Substitutions in a nanobody directed at a single-stranded DNA-binding protein

The target is the single-stranded DNA-binding protein of an Acidimicrobiia bacterium.

Target sequence: MDMNLVVLTGTLATAPELREFASGARLFRMLVTVRQDEPRKRVDVVPVTLWDPPASLLAEKLERGRRVMVIGAAQRRFWEAKEGRKNRVEIVADHVTPRPVDAEADESG

Starting nanobody (VHH), numbered sequentially rather than by an antibody scheme: DVQLVESGGGLVQPGGSLRLSCAASESLASILVVAWYRQGPGEQRELVAVIRFLGSTTYADSVKGRFTISRDNAKNMVYLLMSNLRPEDTAVYYCNRHPDGPWGQGTQVTVSS

Computed backbone of the complex, before any changes:
């Protein structure tokens, strides 16, 4: 039995996008910047999709720079573009948990 | 490609209960998001409930508190337990790999006295 589970933390590269469909389905899309210092510095911008986000998450009004934890699975998505067939690995989220606002930014020496 | 086949529909009285089943032709664990939709007479197909691979769920407001979606990866099944049914729940119900899987034939639920 194959396993496909991704857990990552990072910061939002841009404000998330919300798209609504006539069926009532909602698509919440994010780009999460993941930084790694070892064995050498690396920055990855990871596409994350959450279908039908809970209202509490939307109420957070997430912005660029907000820290989040994502639990989901990797999925390769394919589509047709002018340049030919394209694909992209994204994380299809089960949970997206934002860090409380200002908790760490309020540190003073 | 994974096929999802609906079953369990039928005629039920208002206030009654019914459990719909959605059987996956391959390992359900490979399907990250499964949703139930419904289409009433003369209406557009609408989302009813969503279940994600770790079990988190989202429900349409019209069914919240009355319907429960669940998944059993060991049996390759997704279920929709419908309680306190109303005439407006009458529809053909479809389960689908959300959002872009192929549609099956659906299963008819009719709520009438």
């Amino acid at each position: 039995m194959d396993m496909n589970l991704v857990v990552l933390t990072g910061t939002l590269a841009t404000a998330p996008e919300l798209r609504e469909f006539a069926s009532g389905a909602r698509l919440f899309r994010m780009l999460v910047t993941v930084r790694q210092d070892e064995p050498r510095k690396r920055v990855d911008v990871v596409p994350v999709t959450l279908w039908d986000p809970p209202a509490s998450l939307l109420a957070e009004k997430l912005e660029r720079g907000r820290r989040v934890m994502v639990i989901g699975a990797a999925q390769r998505r394919f589509w047709e573009a002018k340049e030919g067939r394209k694909n992209r690995v994204e994380i299809v989220a089960d949970h997206v948990t934002p860090r409380p606002v200002d908790a760490e930014a309020d540190e003073s020496g | 490609d994974v096929q999802l086949v609906e079953s369990g529909g039928g005629l039920v009285q208002p206030g009654g209960s019914l459990r719909l089943s959605c059987a996956a032709s391959e390992s359900l664990a490979s399907i990250l998001v499964v949703a139930w939709y419904r289409q009433g007479p003369g209406e557009q197909r609408e989302l009813v409930a969503v279940i994600r691979f770790l079990g988190s769920t989202t429900y349409a407001d019209s069914v919240k508190g009355r319907f429960t979606i669940s998944r059993d990866n060991a049996k390759n099944m997704v279920y929709l337990l419908m309680s306190n049914l109303r005439p407006e729940d009458t529809a053909v119900y479809y389960c689908n790999r959300h959002p872009d899987g192929p549609w099956g034939q659906g299963t008819q639920v009719t709520v009438s006295s």

All structures and effects on binding described here are computed predictions, not laboratory measurements.

1. The first candidate carries S56G/P99R. In the starting nanobody, Ser56 of CDR2 hydrogen-bonds to the backbone and side chain of target Asp94, and Pro99 of CDR3 rests against target Trp51. Predicted binding is weakened relative to the starting design, which remains the parent sequence. The candidate cannot be placed on the target with confidence. Loss of the serine hydroxyl and exchange of a rigid proline for a long, charged side chain are both plausible causes.

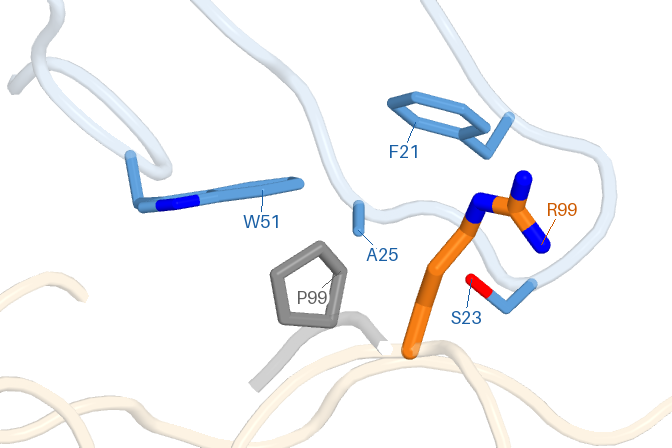
P99R near target Phe21, Ser23, Ala25 and Trp51, with the old side chain in gray, the new one in orange and target residues in blue. Here and below, any dashes link polar atoms that lie close in one sampled model; some don't hold up in repeat predictions, and the text doesn't count them.

2. R52Y/F53V alters adjacent CDR2 residues. Arg52 lies against target Leu50 and Asp94 and hydrogen-bonds to the backbone of Trp51 and Asp52. Binder Phe53 covers target Gly72 and Ala73, and its backbone bonds to Asp94. This variant is predicted to bind far less tightly than the parent sequence and is discarded. No reliable pose emerges. Tyrosine probably cannot reproduce the polar contacts of a flexible, positively charged side chain, although the valine may also contribute.

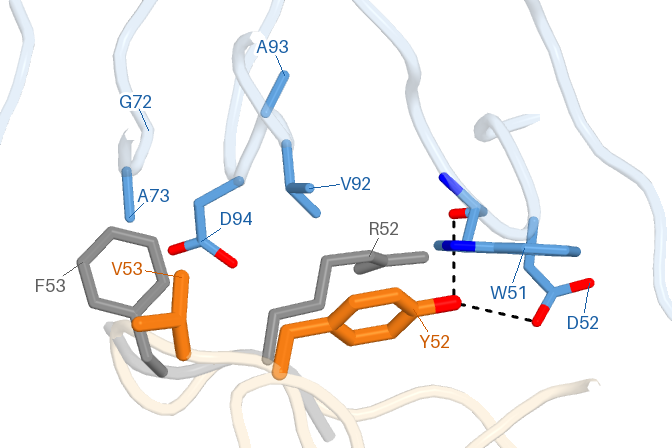
R52Y/F53V with target Trp51, Asp52, Gly72, Ala73 and Val92 to Asp94.

3. S56A removes only the hydroxyl through which CDR2 Ser56 engages target Asp94. Due to this substitution, the modelled interaction is undermined, and serine is retained. The complex is too uncertain for new contacts to be assigned. Because the chemical change is so small, the result suggests that the hydrogen bonds of the hydroxyl matter, which is also consistent with candidate 1.

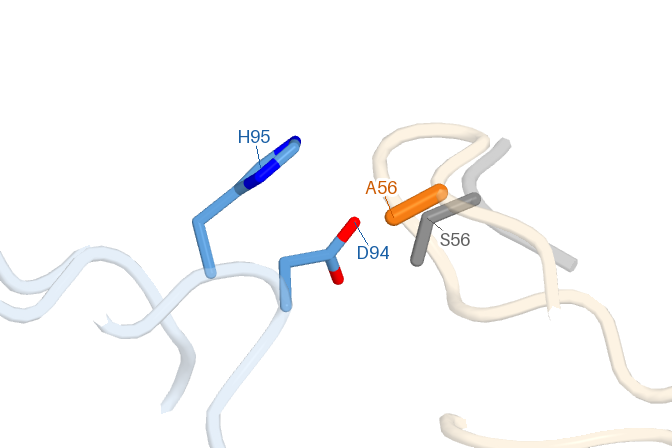
S56A beside target Asp94 and His95.

4. L32N/F53V changes Leu32 of CDR1, which contacts target Ala73 and Val92, and Phe53 of CDR2, which meets target Gly72, Ala73 and Asp94. In the presence of this pair, predicted binding appears diminished, and the parent sequence stands. No dependable binding geometry is obtained. A polar amide and a shorter, branched side chain may cover this largely nonpolar patch less well, but their effects cannot be separated here.

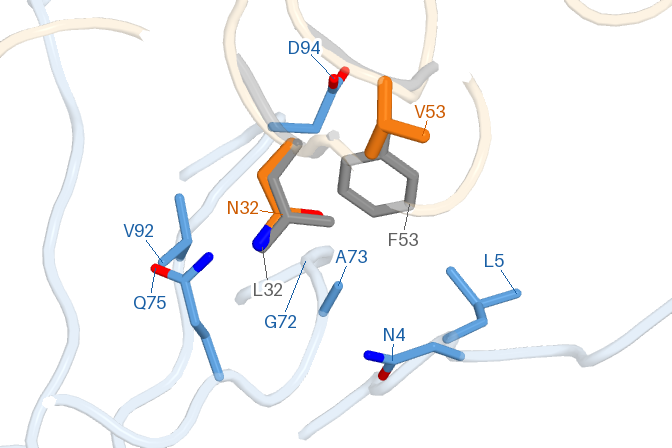
L32N/F53V superimposed on the parent pose, near target Gly72, Ala73, Gln75, Val92 and Asp94.

5. R52K/H98M spans two loops. Arg52 of CDR2 touches target Leu50 and Asp94 and bonds to the backbone of Trp51 and Asp52, while His98 of CDR3 leans on target Trp51 and hydrogen-bonds to Asp52. For binding to the target, the pair is predicted to be beneficial, and this candidate becomes the parent sequence. Lys52 keeps the bond to the target Trp51 backbone and the contact with Asp94. Met98 stays against Trp51 without bonding to Asp52. Binder Val33 now also reaches Trp51, and binder Thr58 shifts its hydrogen bond from the backbone of target Asp52 to its side chain. Lysine preserves a positive charge near the target aspartates, and methionine may adapt well to the indole ring, but neither can be credited alone.

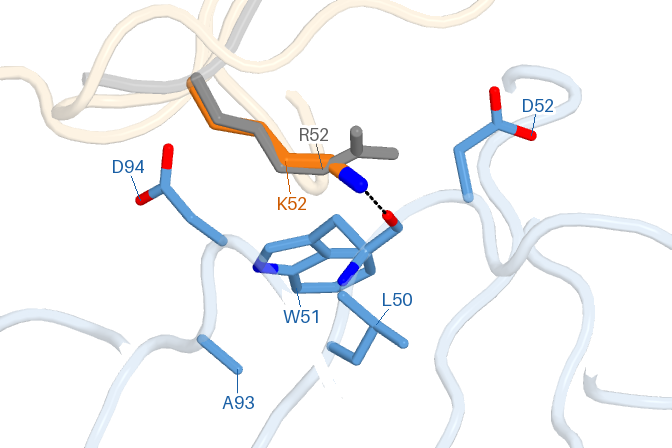
R52K among target Leu50, Trp51, Asp52, Ala93 and Asp94.

6. P99A replaces the CDR3 proline that sits against target Trp51. The computed result is weaker binding relative to the parent sequence, so proline stays. Ala99 still touches Trp51 and also reaches target Phe21, and binder Lys52 gains contact with target Leu50. These contacts do not explain the decline. One possibility is that proline helps by restricting the shape of the loop.

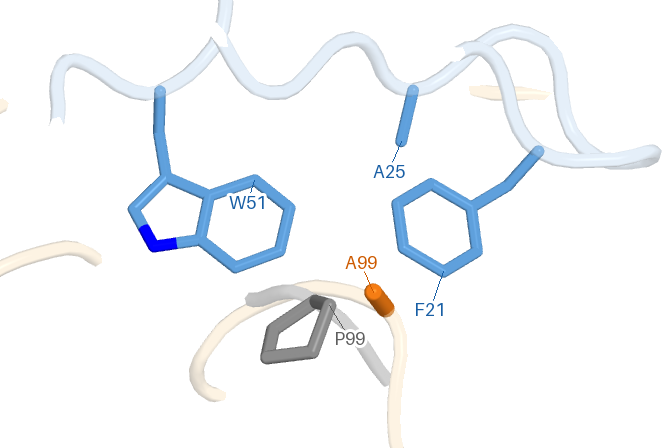
P99A with target Phe21, Ala25 and Trp51.

7. L32G/L54I exchanges two leucines. In the parent sequence, CDR1 Leu32 touches target Ala73, Gln75 and Val92, and CDR2 Leu54 lies against target Asp94 and bonds to it through its own backbone. The variant is expected to bind much less tightly and is not carried forward. Its position on the target is unresolved. Glycine removes a nonpolar side chain and isoleucine moves a branch next to the backbone, so either could disturb the fit.

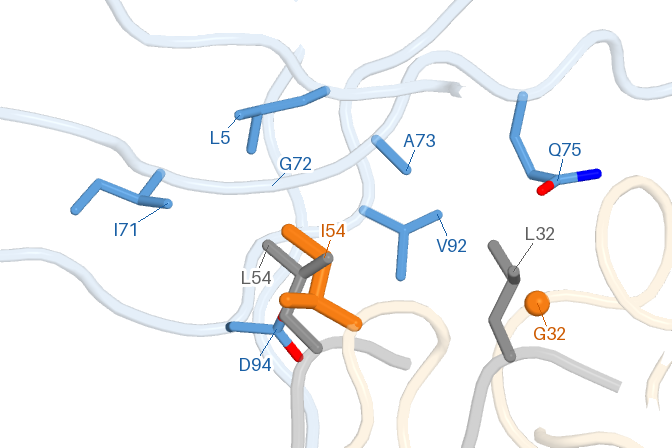
L32G/L54I near target Leu5, Ile71, Ala73, Gln75, Val92 and Asp94.

8. M98D places a carboxylate in CDR3 where methionine contacts target Trp51. Owing to this substitution, the predicted interaction is weakened, and methionine is kept. Asp98 makes no persistent contact with the target. Elsewhere, binder Lys52 and Asp100 pick up target Trp51 and Phe21, respectively, while binder Phe53 loses target Ala73. A short, charged side chain is probably a poor partner for the indole and may also be repelled by target Asp52.

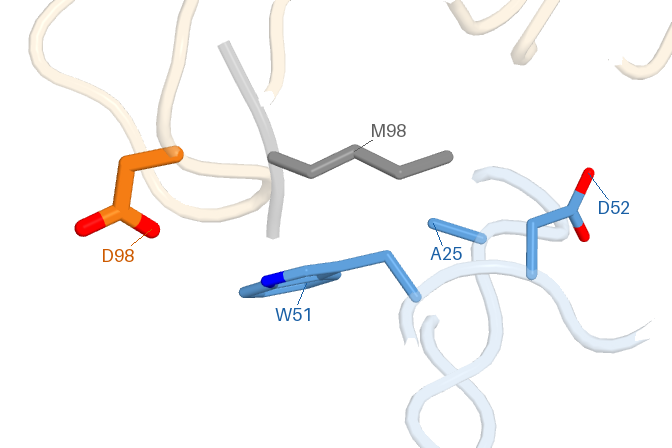
M98D beside target Ala25, Trp51 and Asp52.

9. T58K/M98F changes CDR2 Thr58, which hydrogen-bonds to target Asp52, and CDR3 Met98, which adjoins target Trp51. With both substitutions present, modelled binding appears greatly diminished, and neither is adopted. There is no trustworthy pose to inspect. Lysine may be too long to replace the threonine bond despite its complementary charge, or phenylalanine may be too rigid for the space beside Trp51.

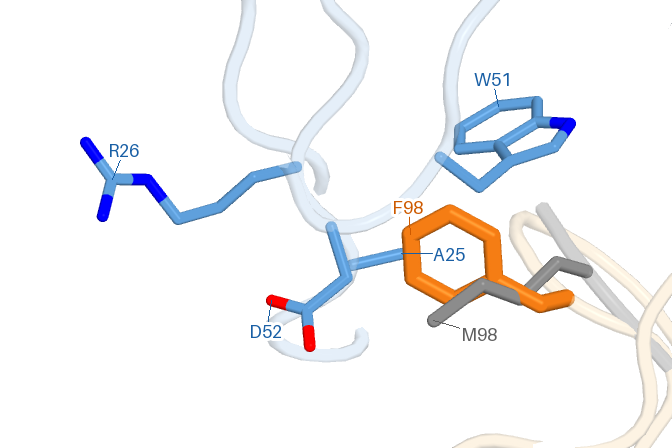
M98F superimposed on the parent pose, with target Ala25, Arg26, Trp51 and Asp52.

10. L54V shortens CDR2 Leu54, which touches target Asp94 and bonds to it through the binder backbone. For predicted binding, the substitution is very harmful, and leucine remains. The candidate has no well-defined placement. Since valine is also nonpolar, hydrophobicity alone seems insufficient here. The position may need the reach of leucine, or may not tolerate branching next to the backbone, a feature shared by the isoleucine of candidate 7.

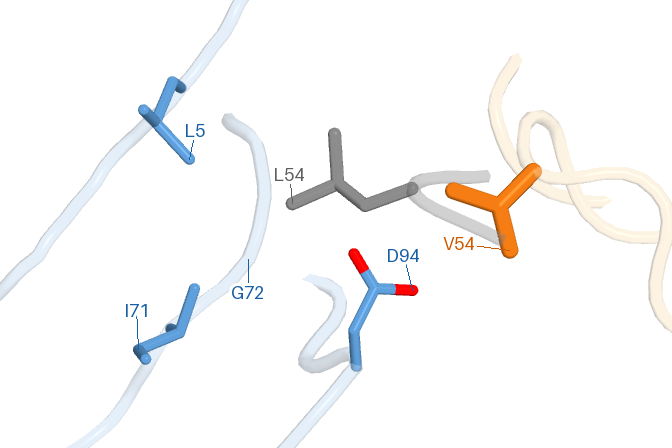
L54V with target Leu5, Ile71, Gly72 and Asp94.

11. D100E adds a methylene group to CDR3 Asp100, which has no stable contact with the target. Predicted binding is improved relative to the parent sequence, and the candidate takes its place, now carrying R52K/H98M/D100E. Glu100 likewise makes no lasting target contact, and the only addition is between binder Phe53 and target Asp94. The contacts offer little explanation, although an indirect effect on loop conformation is possible.

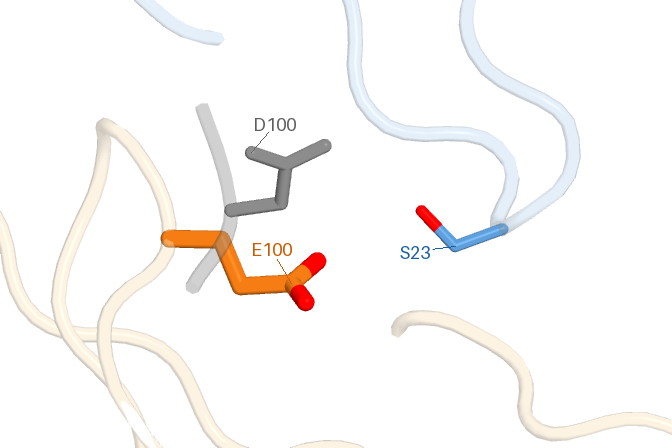
D100E shown with target Ser23.

12. K52Y introduces an aromatic ring where CDR2 Lys52 lies along target Leu50 and Asp94 and hydrogen-bonds to the backbone of Trp51 and Asp52. The variant is predicted to bind far less tightly than the parent sequence, which is retained. No credible complex is obtained. Tyrosine, paired with another substitution in candidate 2, is here unfavorable on its own. The site probably prefers a slender, positively charged group that can reach backbone carbonyls in acidic surroundings, as both lysine and arginine can.

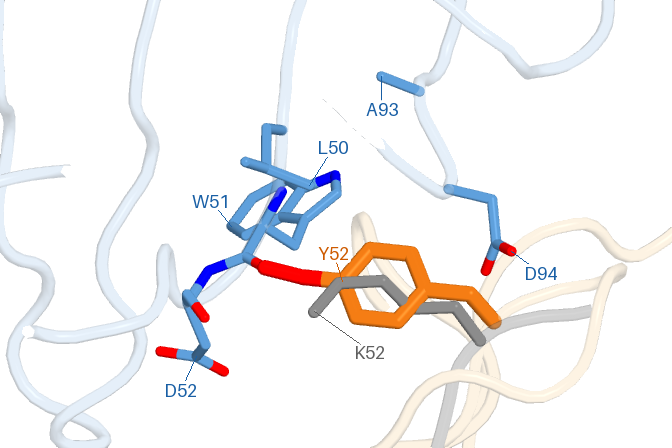
K52Y among target Leu50, Trp51, Asp52, Ala93 and Asp94.

13. F53M replaces CDR2 Phe53, which now contacts target Gly72, Ala73 and Asp94 and keeps its backbone bond to Asp94. As a result, the computed interaction is severely undermined, and the substitution is dropped. The pose is too uncertain to show what methionine touches. Both residues are nonpolar, so the difference may lie in shape, with a flexible chain settling less well than a ring on this stretch of small target residues.

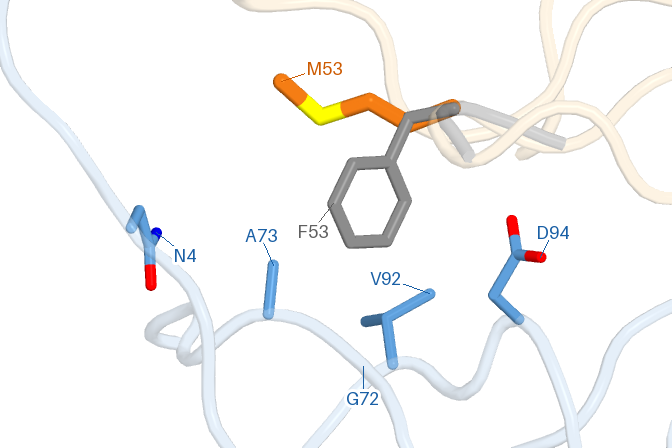
F53M superimposed on the parent pose, near target Asn4, Gly72, Ala73, Val92 and Asp94.

14. L54T/S56D alters two CDR2 residues that engage target Asp94. Leu54 provides packing and a backbone hydrogen bond, and Ser56 bonds to the aspartate's backbone and side chain as well as to target His95. In the presence of this pair, predicted binding appears sharply reduced, and the parent sequence is unchanged. The nanobody finds no convincing orientation. Threonine repeats the branching of valine and isoleucine at position 54, while Asp56 would bring a negative charge next to target Asp94. Either could account for the loss.

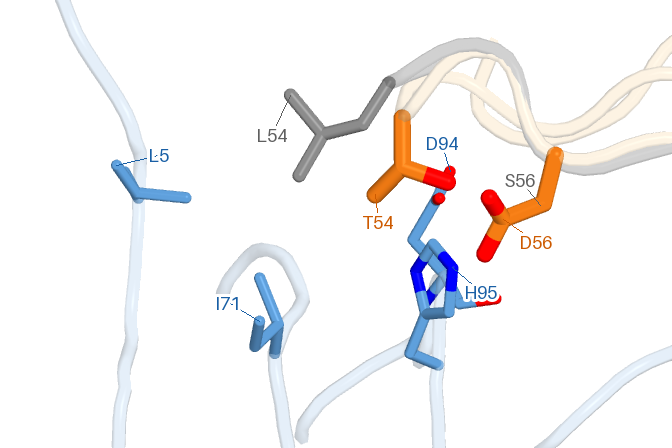
L54T/S56D superimposed on the parent pose, with target Leu5, Ile71, Asp94 and His95.

15. L32N, now on its own, changes the CDR1 leucine that contacts target Ala73, Gln75 and Val92. For binding to the target, it is predicted to be harmful, and leucine is kept. Asn32 hydrogen-bonds to target Gln75 but gives up the packing that leucine provides. The backbones of binder Gly55 and Ser56 gain bonds to target Asp94, while binder Phe53 no longer packs against target Gly72 or Asp94. The added hydrogen bonds apparently do not compensate for the lost packing, perhaps because polar groups must shed water to form them.

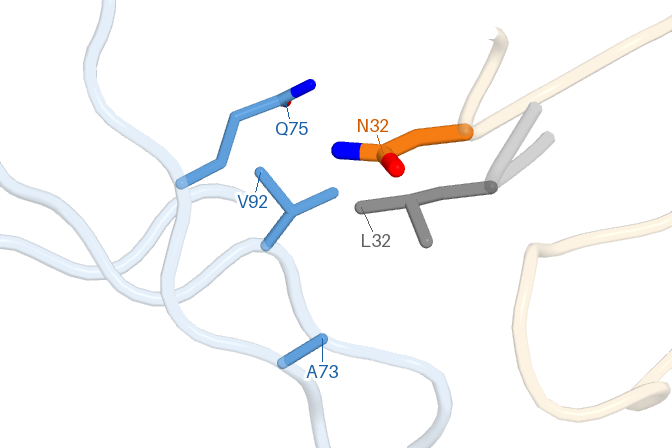
L32N beside target Ala73, Gln75 and Val92.

16. F53P puts proline in place of CDR2 Phe53, which lies against target Gly72, Ala73 and Asp94 and bonds to Asp94 through its backbone. Predicted binding is improved relative to the parent sequence, and the substitution is adopted. Pro53 contacts target Ala73 and Val92 and lacks the bond to Asp94. Neighboring binder Leu54 now reaches target Leu5, Ile71 and Gly72, while framework Leu47 loses its backbone bond to target Ser23 and its contact with Ala25. The compact ring may hold CDR2 in a shape that seats Leu54 on a nonpolar surface, a constraint that methionine or valine would not impose.

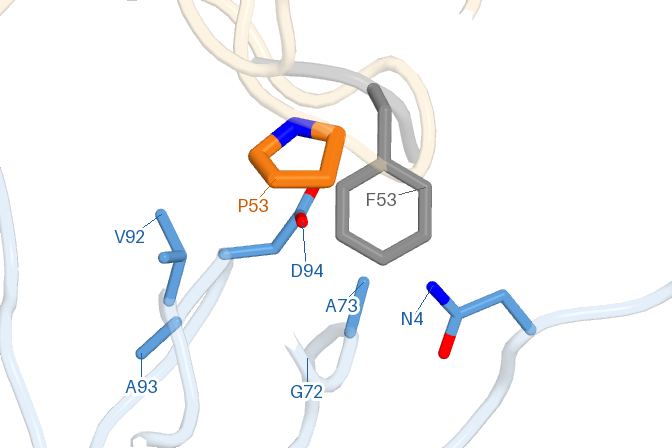
F53P with target Asn4, Gly72, Ala73 and Val92 to Asp94.

The best design overall is candidate 16, which carries R52K/F53P/H98M/D100E. It is predicted to bind far better than the starting nanobody, although its interface is modelled with only moderate confidence.

Final sequence: DVQLVESGGGLVQPGGSLRLSCAASESLASILVVAWYRQGPGEQRELVAVIKPLGSTTYADSVKGRFTISRDNAKNMVYLLMSNLRPEDTAVYYCNRMPEGPWGQGTQVTVSS

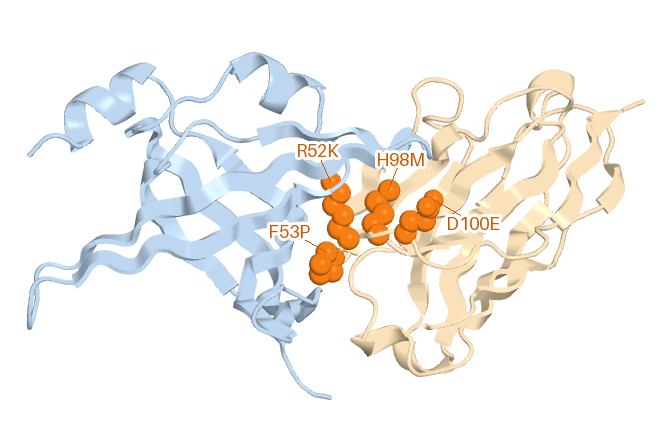
The whole final complex, with the target in pale blue, the binder in pale orange and the side chains that differ from the start as orange spheres.

The predictions favor an interface built around CDR2 and the target's Asp94 and Asp52. The backbone of binder residues 54 to 56 and the Ser56 hydroxyl hydrogen-bond to Asp94, and the binder's Thr58 bonds to Asp52. Binder position 52 suits a flexible, positively charged side chain, lysine in the best design, that reaches the backbone of target Trp51 and Asp52.

Nonpolar contacts flank this polar center. On one side, the predictions favor leucine at binder position 32 against target Gln75 and Val92, proline at 53 against Ala73 and Val92, and leucine at 54 against Leu5, Ile71 and Gly72. On the other, binder Val33, Met98 and Pro99 gather around target Trp51, while the unvaried framework residues Tyr37, Leu47 and Trp103 meet target Ser23 and Gly24. Glutamate is preferred to aspartate at binder position 100, without a clear structural reason.

On the evidence of single substitutions, the predictions disfavor asparagine at binder position 32, tyrosine at 52, methionine at 53, valine at 54, alanine at 56 or 99, and aspartate at 98. Glycine at 32 or 56, valine at 53, isoleucine or threonine at 54, aspartate at 56, lysine at 58, phenylalanine at 98 and arginine at 99 appear only in unfavorable pairs, so the case for avoiding each is less certain.